# Reshaping a nanobody's interface with a thymidylate kinase-like protein

The surface covered by this nanobody was a strand of the target, flanked by helices and short loops, where exposed backbone and hydrophobic side chains lay among charged ones. The target was a thymidylate kinase-like domain-containing protein from a marine sediment metagenome, and the sequence used may be just one domain of it. All structures and effects on binding were predicted by a computer model, not measured.

Target sequence: MEQLIIFEGISGGGKTTLFTPVHRARNYEDLHIHRFTPTQWVYAQLHDRSVKVEQLQAVEQALEKIVPTLVVWCRPDPQVALDRKLAEGDPNLMEGDFVKADHLYWRYFNEVSTFTRVIELATDKLSVDTCVEIIIEVLREYEDPRS

Starting nanobody sequence: DVQLVESGGGLVQAGGSLRVSCAASGRTLLLYLIGWFRQAPGKEREFVAAINWNSGYTYYADSVKGRFTISRDSAKNTVYLQMNSLKPEDTAVYYCAAKRIGSRLRPGEAGSYDYWGQGTQVTVSS

The two are predicted to dock like this:
Amino acid sequence: MEQLIIFEGISGGGKTTLFTPVHRARNYEDLHIHRFTPTQWVYAQLHDRSVKVEQLQAVEQALEKIVPTLVVWCRPDPQVALDRKLAEGDPNLMEGDFVKADHLYWRYFNEVSTFTRVIELATDKLSVDTCVEIIIEVLREYEDPRS
Amino acid sequence: DVQLVESGGGLVQAGGSLRVSCAASGRTLLLYLIGWFRQAPGKEREFVAAINWNSGYTYYADSVKGRFTISRDSAKNTVYLQMNSLKPEDTAVYYCAAKRIGSRLRPGEAGSYDYWGQGTQVTVSS
Repeated sequence: MEQLIIFEGISGGGKTTLFTPVHRARNYEDLHIHRFTPTQWVYAQLHDRSVKVEQLQAVEQALEKIVPTLVVWCRPDPQVALDRKLAEGDPNLMEGDFVKADHLYWRYFNEVSTFTRVIELATDKLSVDTCVEIIIEVLREYEDPRS
Repeated sequence: DVQLVESGGGLVQAGGSLRVSCAASGRTLLLYLIGWFRQAPGKEREFVAAINWNSGYTYYADSVKGRFTISRDSAKNTVYLQMNSLKPEDTAVYYCAAKRIGSRLRPGEAGSYDYWGQGTQVTVSS
């Protein structure tokens, strides 16, 4: 069964690192999106821009009606993510305050988002293999619920 | 199934400390959020704290932040709640609960938890 996997979270959070092994383990059968409604909302808050929350929620709900959707929130310690971006020589200024951005992602998922399937991964503490194992098991359970 | 057994409850004076434990069996907790809820007589069950087993991220109700600490021991398949600076209002039956990850991320929603322990009584005297 084809599913949509949305990789979300702050820059330096491991989204790109997880993309390829997850896609390979699923035999390239799933759709993938790199950042979506959570990032749009978080960036709007960080830059004092308005965003129509109802539109974000409507898009999420419409998407879930079209295709089974899993949001993978790659959530490292924000200082670790910042250090990674600085070491790469390409700091992402859109986020500015990585601690604040992390709190805003939490707020979005806990208070605003209508996505029904979200997992939170500590990509700074878990190995790539463990993260992939968790993602694949959640996808498999949707396809073959054992109860 | 996940089976949860709480222990460590008891009587303690206000300002004191107590640690309650939740031992899990039946399957690995890797894909679970483990929560503590409490219920005082005549009140609704309320969220206290939760821990995501795989990530180690913790969540706390405002009423316990800074006083309670949730933790886990992977080797013992056990979750702990360290309760410091206890107040009489903390008196309740404390329940351990588990929910599968991959649903809506709302650790404080009791209705989203699939497995519950029998509870352990904590009584804080003034």

Numbering runs sequentially along each chain, without an antibody numbering scheme. Every mutation was made in the nanobody, and each mutant was built on the best design so far and compared with it.

At the start, the nanobody's CDR1 loop rested on a helix carrying the target's Ile134 and Glu137, while CDR2 reached target residues Arg75, Trp106, Glu120, Ala122 and Leu126. CDR3 formed backbone hydrogen bonds with the target's Thr116 and Val118, and its Leu105 nestled among target residues Trp73, Trp106, Phe109 and Val118.

## The central strand and its surroundings

The first mutation, Ile101→Ala, shortened a CDR3 side chain that had packed against Ile119 on the target strand. The mutant was more likely to bind, by the model, and became the best design so far. Alanine only grazed the target's Ile119 and Val138, but contacts shifted elsewhere. The nanobody's Arg27 gained a salt bridge to target Glu137, and its Leu29 settled against target Glu133 and Ile134. Meanwhile, its Leu31 lost touch with that helix and its Asn54 left Ile134. Removing bulk may have let the loops seat differently.

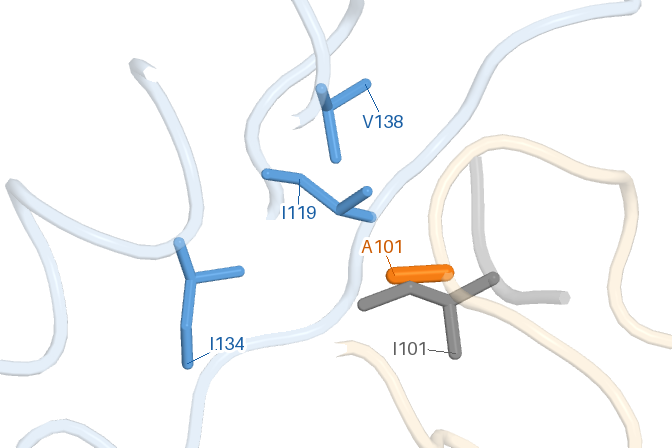
Ile101→Ala beside target Ile119, Ile134 and Val138, with the old side chain in gray, the new one in orange and target residues in blue. These views use one predicted model apiece and draw its polar contacts as dashes; the description keeps to bonds found in a majority of the models.

Leu29→Glu and Asn54→Phe were tried together. The leucine had lain against the target's Glu133 and Ile134, and the asparagine against its Leu126. This pair was expected to reduce affinity sharply and was dropped. The model could not place the mutant with confidence, so there were no new contacts to interpret. Glutamate may have been repelled by the acidic helix, or phenylalanine may have been too large, but the two effects could not be separated.

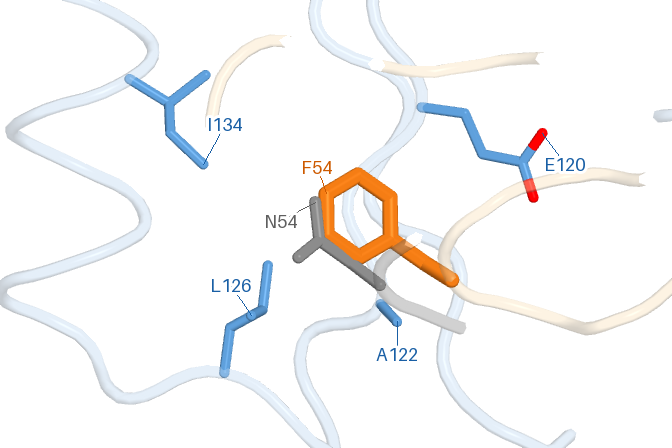
Asn54→Phe near target Glu120, Ala122, Leu126 and Ile134.

The next mutant combined Tyr32→Ile in CDR1 with Gly102→Thr in CDR3. The tyrosine had packed against and hydrogen-bonded to target Glu120, while the glycine had skimmed target residues Thr116 through Ile119 and Val138. By the model, the mutant was far less likely to bind, and it was set aside. Isoleucine made only faint contact with Glu120, as did threonine with Thr116 and Val118. The lost hydrogen bond might have mattered, as might crowding from a branched side chain so near the strand.

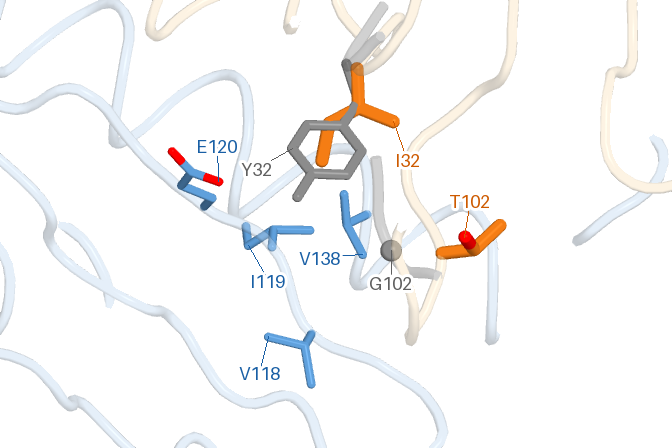
Gly102→Thr and Tyr32→Ile with target Val118, Ile119, Glu120 and Val138.

Tyr32→Phe and Gly102→Asp altered the same positions, removing the hydroxyl from the ring beside target Glu120 and adding a charge where glycine had skirted the strand. A large loss of affinity was again expected, and neither mutation was kept. No reliable bound structure emerged. Both mutants at these positions had given up the tyrosine's hydrogen bond and the glycine's small size, so either loss remained a possible cause.

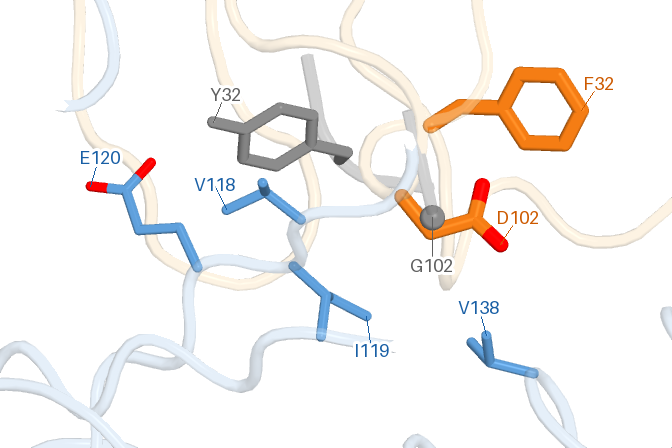
Gly102→Asp and Tyr32→Phe with target Val118, Ile119, Glu120 and Val138.

Arg104→Pro replaced a CDR3 residue that had hydrogen-bonded to the backbone of target Ser113 and packed against target Phe115 and Thr116. The model judged binding much less likely, so arginine stayed. The mutant's placement was too uncertain to reveal contacts. Proline lacks a backbone NH and restricts the chain's shape, which probably suited it poorly to a segment running along the target's backbone. Losing the arginine side chain may have contributed too.

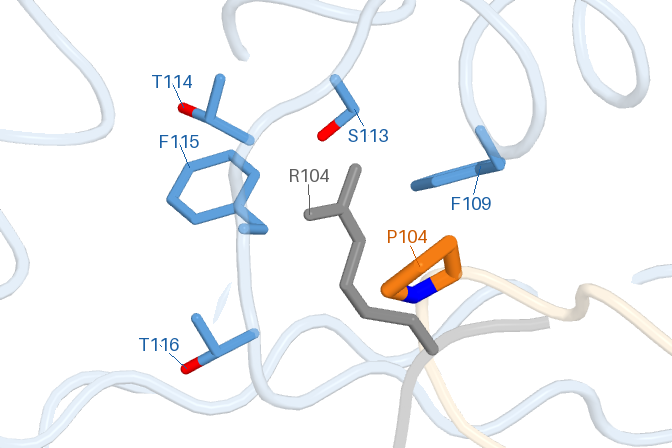
Arg104→Pro, laid onto the earlier design's pose, near target Phe109 and Ser113 through Thr116.

Tyr32→Asn came paired with Lys99→Ile. The tyrosine had been bonded to target Glu120, whereas the lysine, in CDR3, had no lasting contact with the target. The pair was expected to enhance affinity, and both mutations were carried forward. Asparagine lightly touched target Val118, Ile119 and Glu120, and isoleucine made no steady contact. Elsewhere, the nanobody's Tyr59 gained a hydrogen bond to target Arg75, its Ser103 a backbone hydrogen bond to target Val118, and its Arg106 packing against target Asn110.

The benefit may have come from rearranged loops, though neither mutation could be credited alone. Because the tyrosine proved replaceable here, suspicion for the earlier losses shifted toward the substitutions at Gly102.

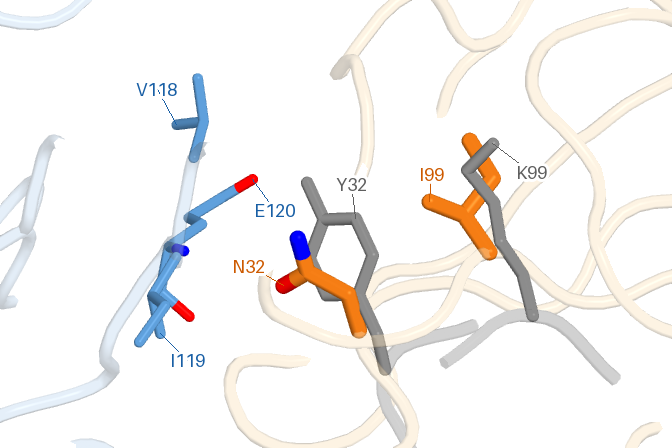
Tyr32→Asn and Lys99→Ile with target Val118, Ile119 and Glu120.

## The flanks covered by CDR1 and CDR2

Leu29→Phe enlarged the side chain resting on target Glu133 and Ile134. Expected affinity was about the same, and leucine was retained. Phenylalanine still packed against Glu133 but not Ile134, which also lost its contact with the nanobody's Leu30. The ring seemed to be accommodated without fitting the helix any better.

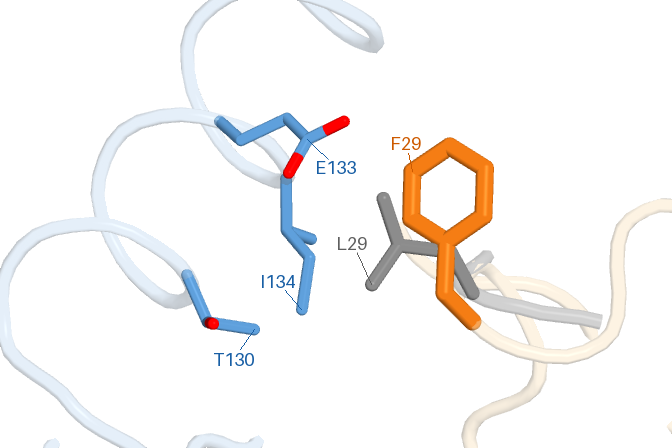
Leu29→Phe beside target Thr130, Glu133 and Ile134.

In CDR2, Asn54→Ser was combined with Tyr57→Ser. The asparagine had leaned on target Leu126, and the tyrosine had packed against target Arg75 and hydrogen-bonded to target Asp102. The mutant was about as likely to bind, by the model, and was not adopted. Ser54 kept the Leu126 contact and added a hydrogen bond to the backbone of target Ala122, while Ser57 merely brushed Arg75. Either a gain had offset a loss, or neither position mattered much.

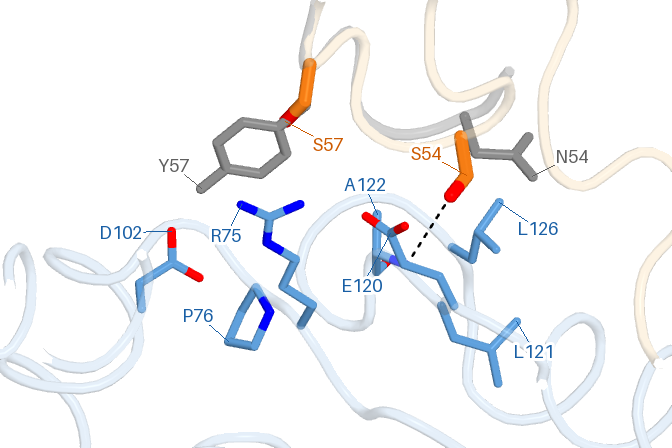
Asn54→Ser and Tyr57→Ser near target Arg75, Asp102, Glu120, Ala122 and Leu126.

Tyr57→Ala, made alone, removed the same ring and hydroxyl from target Arg75 and Asp102. It left the predicted affinity essentially unchanged and was not kept. Alanine hardly reached Arg75, and the nanobody's Arg104 picked up a hydrogen bond to the backbone of target Thr114. The tyrosine's contacts apparently contributed little, substantial as they looked.

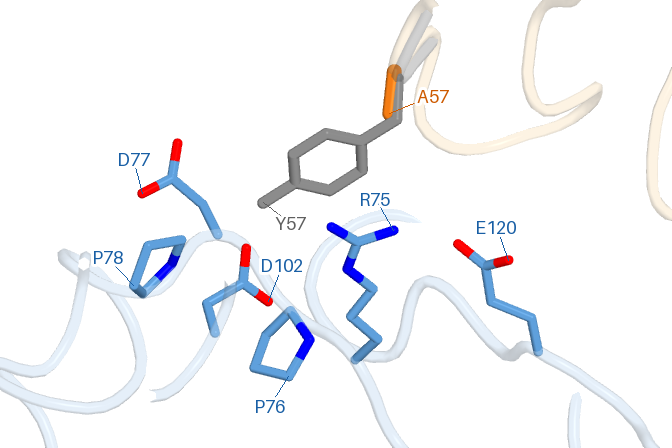
Tyr57→Ala near target Arg75, Pro76, Asp77, Pro78, Asp102 and Glu120.

Arg27→His changed a CDR1 residue that by then made only glancing contact with target Glu137. The model found binding neither more nor less likely, so arginine remained. Histidine touched Glu137 just as lightly, which suggested that a full positive charge here was doing little in this design.

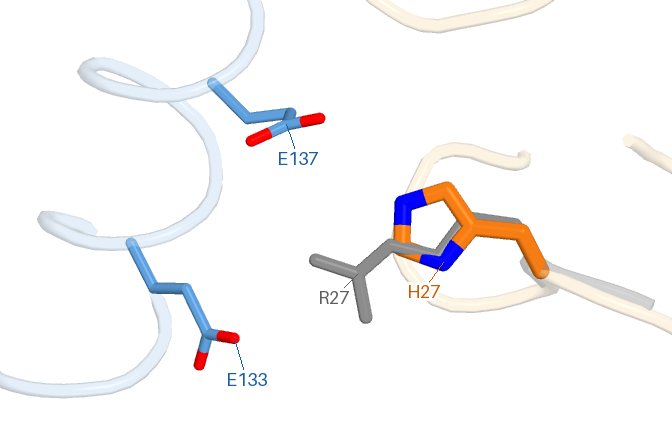
Arg27→His beside target Glu133 and Glu137.

## CDR3 at the end of a target helix

Arg106→Gly removed a side chain that had hydrogen-bonded to the backbone of target Asn110 and Ser113 and packed against target Asn110 and Glu111. The mutation was expected to reduce affinity and was discarded. Glycine kept only a trace of contact with Asn110, although the nanobody's Leu105 gained packing against target Phe109. Backbone carbonyls at the end of a helix are natural partners for a positive side chain, and glycine probably left them unserved.

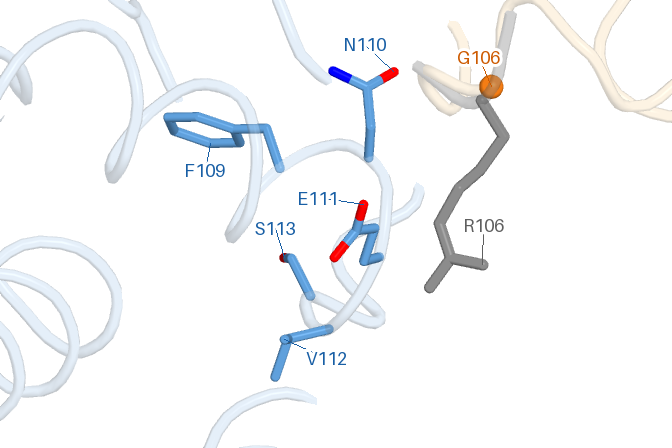
Arg106→Gly beside target Phe109, Asn110, Glu111, Val112 and Ser113.

Arg106→Lys offered a different basic group to the same backbone at target Asn110 and Ser113. By the model, this mutant was more likely to bind, and it took over as the best design so far. Lysine preserved those hydrogen bonds and the packing on Asn110, gave up the packing on Glu111, and also bonded to the backbone of target Phe109. Its compact ammonium group may have fitted the cluster of carbonyls better than arginine's broad, flat tip.

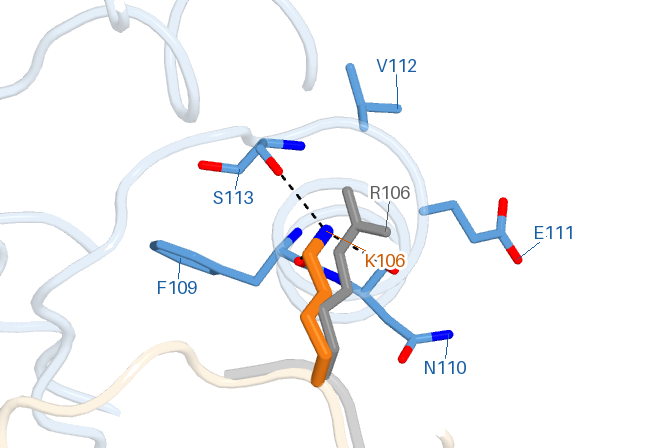
Arg106→Lys beside target Phe109, Asn110, Glu111, Val112 and Ser113.

## CDR2 between the target's Arg75 and Leu126

Asn54→Ser was then tested alone, at the position resting on target Leu126. No real change in affinity was expected, and asparagine stayed. Serine also packed against Leu126, and the nanobody's Asn32 gained hydrogen bonds to the backbone of target Val118 and Glu120. Either small polar residue seemed adequate, and the extra bonds brought no evident benefit.

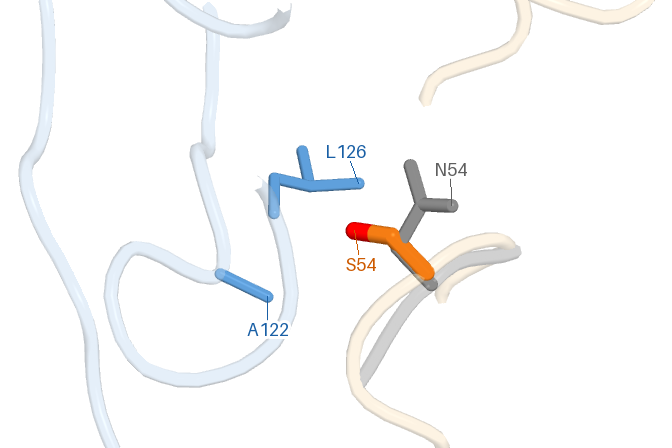
Asn54→Ser beside target Ala122 and Leu126.

Ser55→Tyr and Tyr57→Asp followed. The serine had lightly touched target Glu120, Ala122 and Lys125, and the tyrosine had packed against target Arg75. The model rated this mutant less likely to bind, and it went no further. Tyr55 packed against target Arg75, Pro76 and Lys125 and hydrogen-bonded to the backbone of target Asp77. Asp57 formed a salt bridge with Arg75 but also lay near the target's negatively charged Glu120.

Other contacts moved as well. The nanobody's Asn54 shifted from target Leu126 to Ala122 and Lys125, its Tyr59 traded a hydrogen bond with target Arg75 for one with Trp106, and its Leu29 left target Glu133. Charge repulsion or displacement by the new ring may have outweighed the gains.

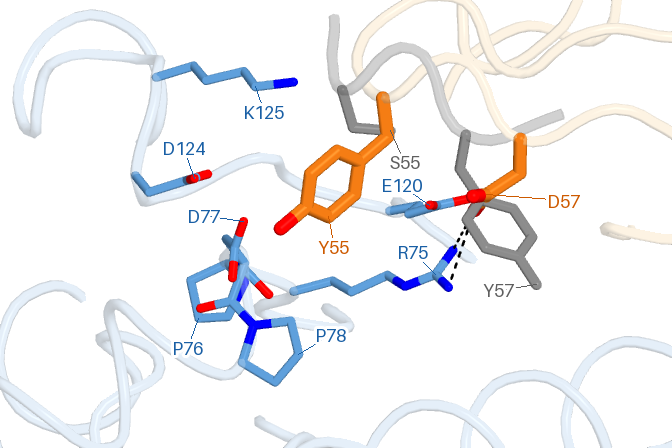
Ser55→Tyr and Tyr57→Asp near target Arg75, Pro76, Asp77, Glu120 and Lys125.

Tyr59→Glu replaced a residue that had hydrogen-bonded to target Arg75 and packed against target Trp106. Binding was about equally likely by the model, and the tyrosine was kept. Glutamate lost the bond to Arg75 but both packed against and hydrogen-bonded to Trp106, in what appeared to be an even exchange.

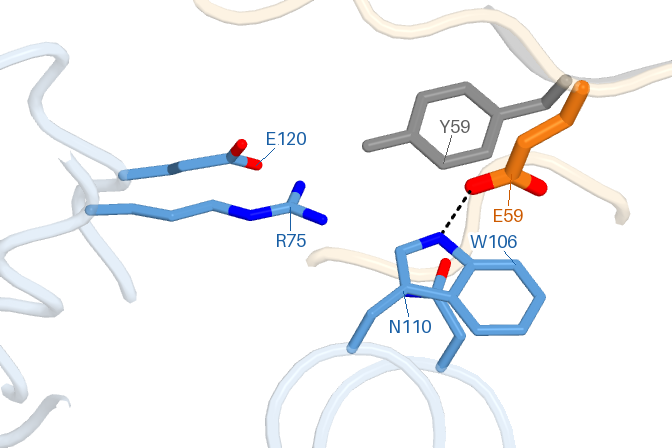
Tyr59→Glu with target Arg75, Trp106, Asn110 and Glu120.

## The rim of the interface

Pro107→Met and Gly108→Arg changed neighboring CDR3 residues. The proline had only grazed target Asn110, and the glycine had no consistent partner. Together the mutations were expected to enhance affinity, and both joined the best design so far. Methionine packed against target Trp106 and Asn110 and hydrogen-bonded to Asn110 through its backbone, while the nanobody's Lys106 lost its bond to target Phe109. Arg108 made no steady contact. A flexible hydrophobic side chain and a freed backbone NH offered a plausible explanation, although arginine could have helped through its charge or the loop's shape.

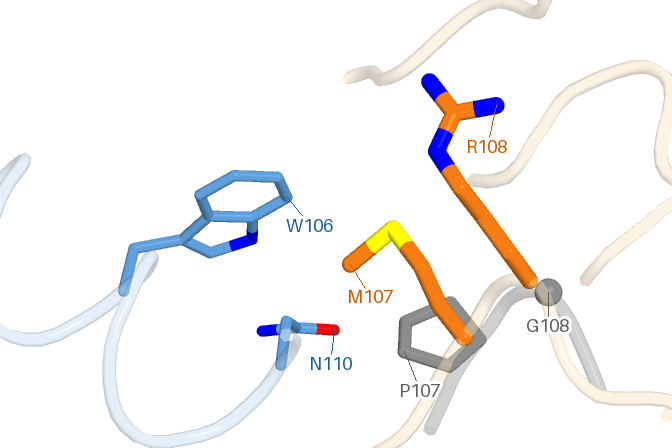
Pro107→Met and Gly108→Arg near target Trp106 and Asn110.

Asn54→Ser was next paired with Ser55→Thr. The asparagine had packed against target Leu126, and the serine had brushed target Ala122 and Lys125. A reduction in affinity was expected, so both were left out. Ser54 exchanged the Leu126 contact for a hydrogen bond to the backbone of Ala122, and Thr55 packed against Ala122 and bonded through its backbone to Lys125. The nanobody's Asn32 again bonded to the backbone of target Val118 and Glu120. Since Asn54→Ser had been neutral in an earlier design, threonine was the likelier cause, perhaps by nudging the loop off Leu126.

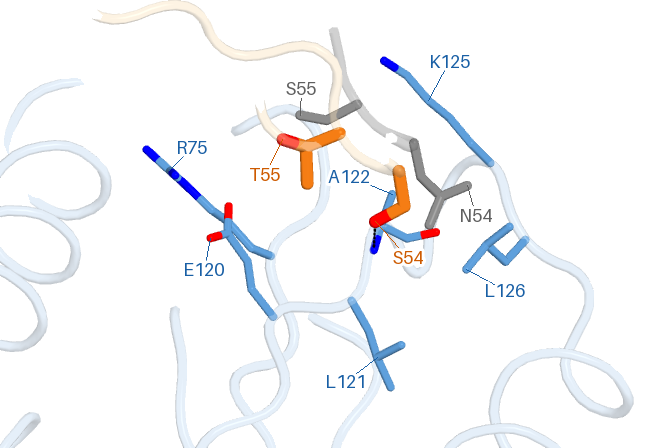
Asn54→Ser and Ser55→Thr near target Glu120, Ala122, Lys125 and Leu126.

Tyr57→Ser, now on its own, took away the ring lying against target Arg75. The mutant was roughly as likely to bind, by the model, and was not carried forward. Serine made no persistent contact with the target, further suggesting that this ring was dispensable.

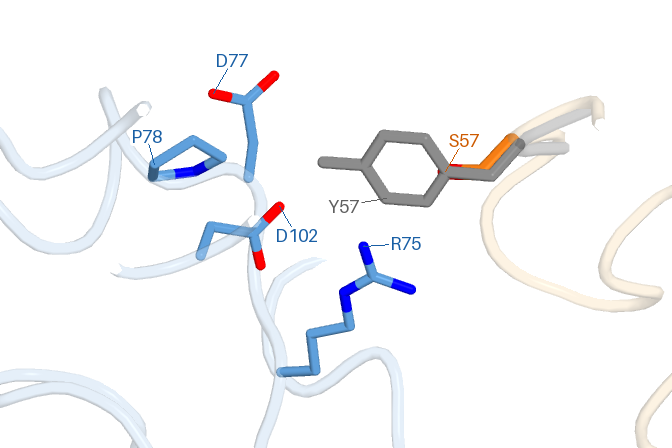
Tyr57→Ser near target Arg75, Asp77, Pro78 and Asp102.

## The resulting design and the target's preferences

The best design overall carried Tyr32→Asn, Lys99→Ile, Ile101→Ala, Arg106→Lys, Pro107→Met and Gly108→Arg. By the model, it was far more likely to bind than the starting nanobody, and its interface was predicted with confidence.

Final nanobody sequence: DVQLVESGGGLVQAGGSLRVSCAASGRTLLLNLIGWFRQAPGKEREFVAAINWNSGYTYYADSVKGRFTISRDSAKNTVYLQMNSLKPEDTAVYYCAAIRAGSRLKMREAGSYDYWGQGTQVTVSS

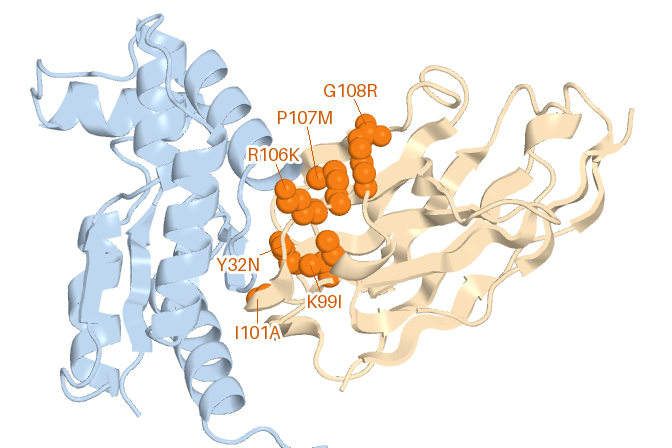
The whole final complex, with the target in pale blue, the nanobody in pale orange and the side chains that differ from the start as orange spheres.

The predictions favored an interface carried by CDR3, with nanobody residues 102 to 104 bonded backbone to backbone with target Val118 and Thr116. They preferred a small alanine at nanobody position 101, against target Ile119, and lysine at 106, facing the target backbone near Asn110 and Ser113. Methionine at 107 covered target Trp106 and Asn110, though it was favored only together with Arg108, just as Asn32 was only with Ile99. The nanobody's Leu105, against target Trp73 and Val118, and its Arg100, paired with target Glu141, were never varied.

On the flanks, the predictions were compatible with a hydrophobic residue at nanobody position 29, on the Glu133 helix, and small polar ones at 54 and 55, near target Leu126. Positions 27, 57 and 59 tolerated substitution without gain. The model disfavored proline at 104 and glycine at 106. With less certainty, because these mutations came in pairs, it also argued against replacing Gly102, enlarging Ser55 or Asn54, and placing an acidic residue at 29 or 57, near the target's own glutamates.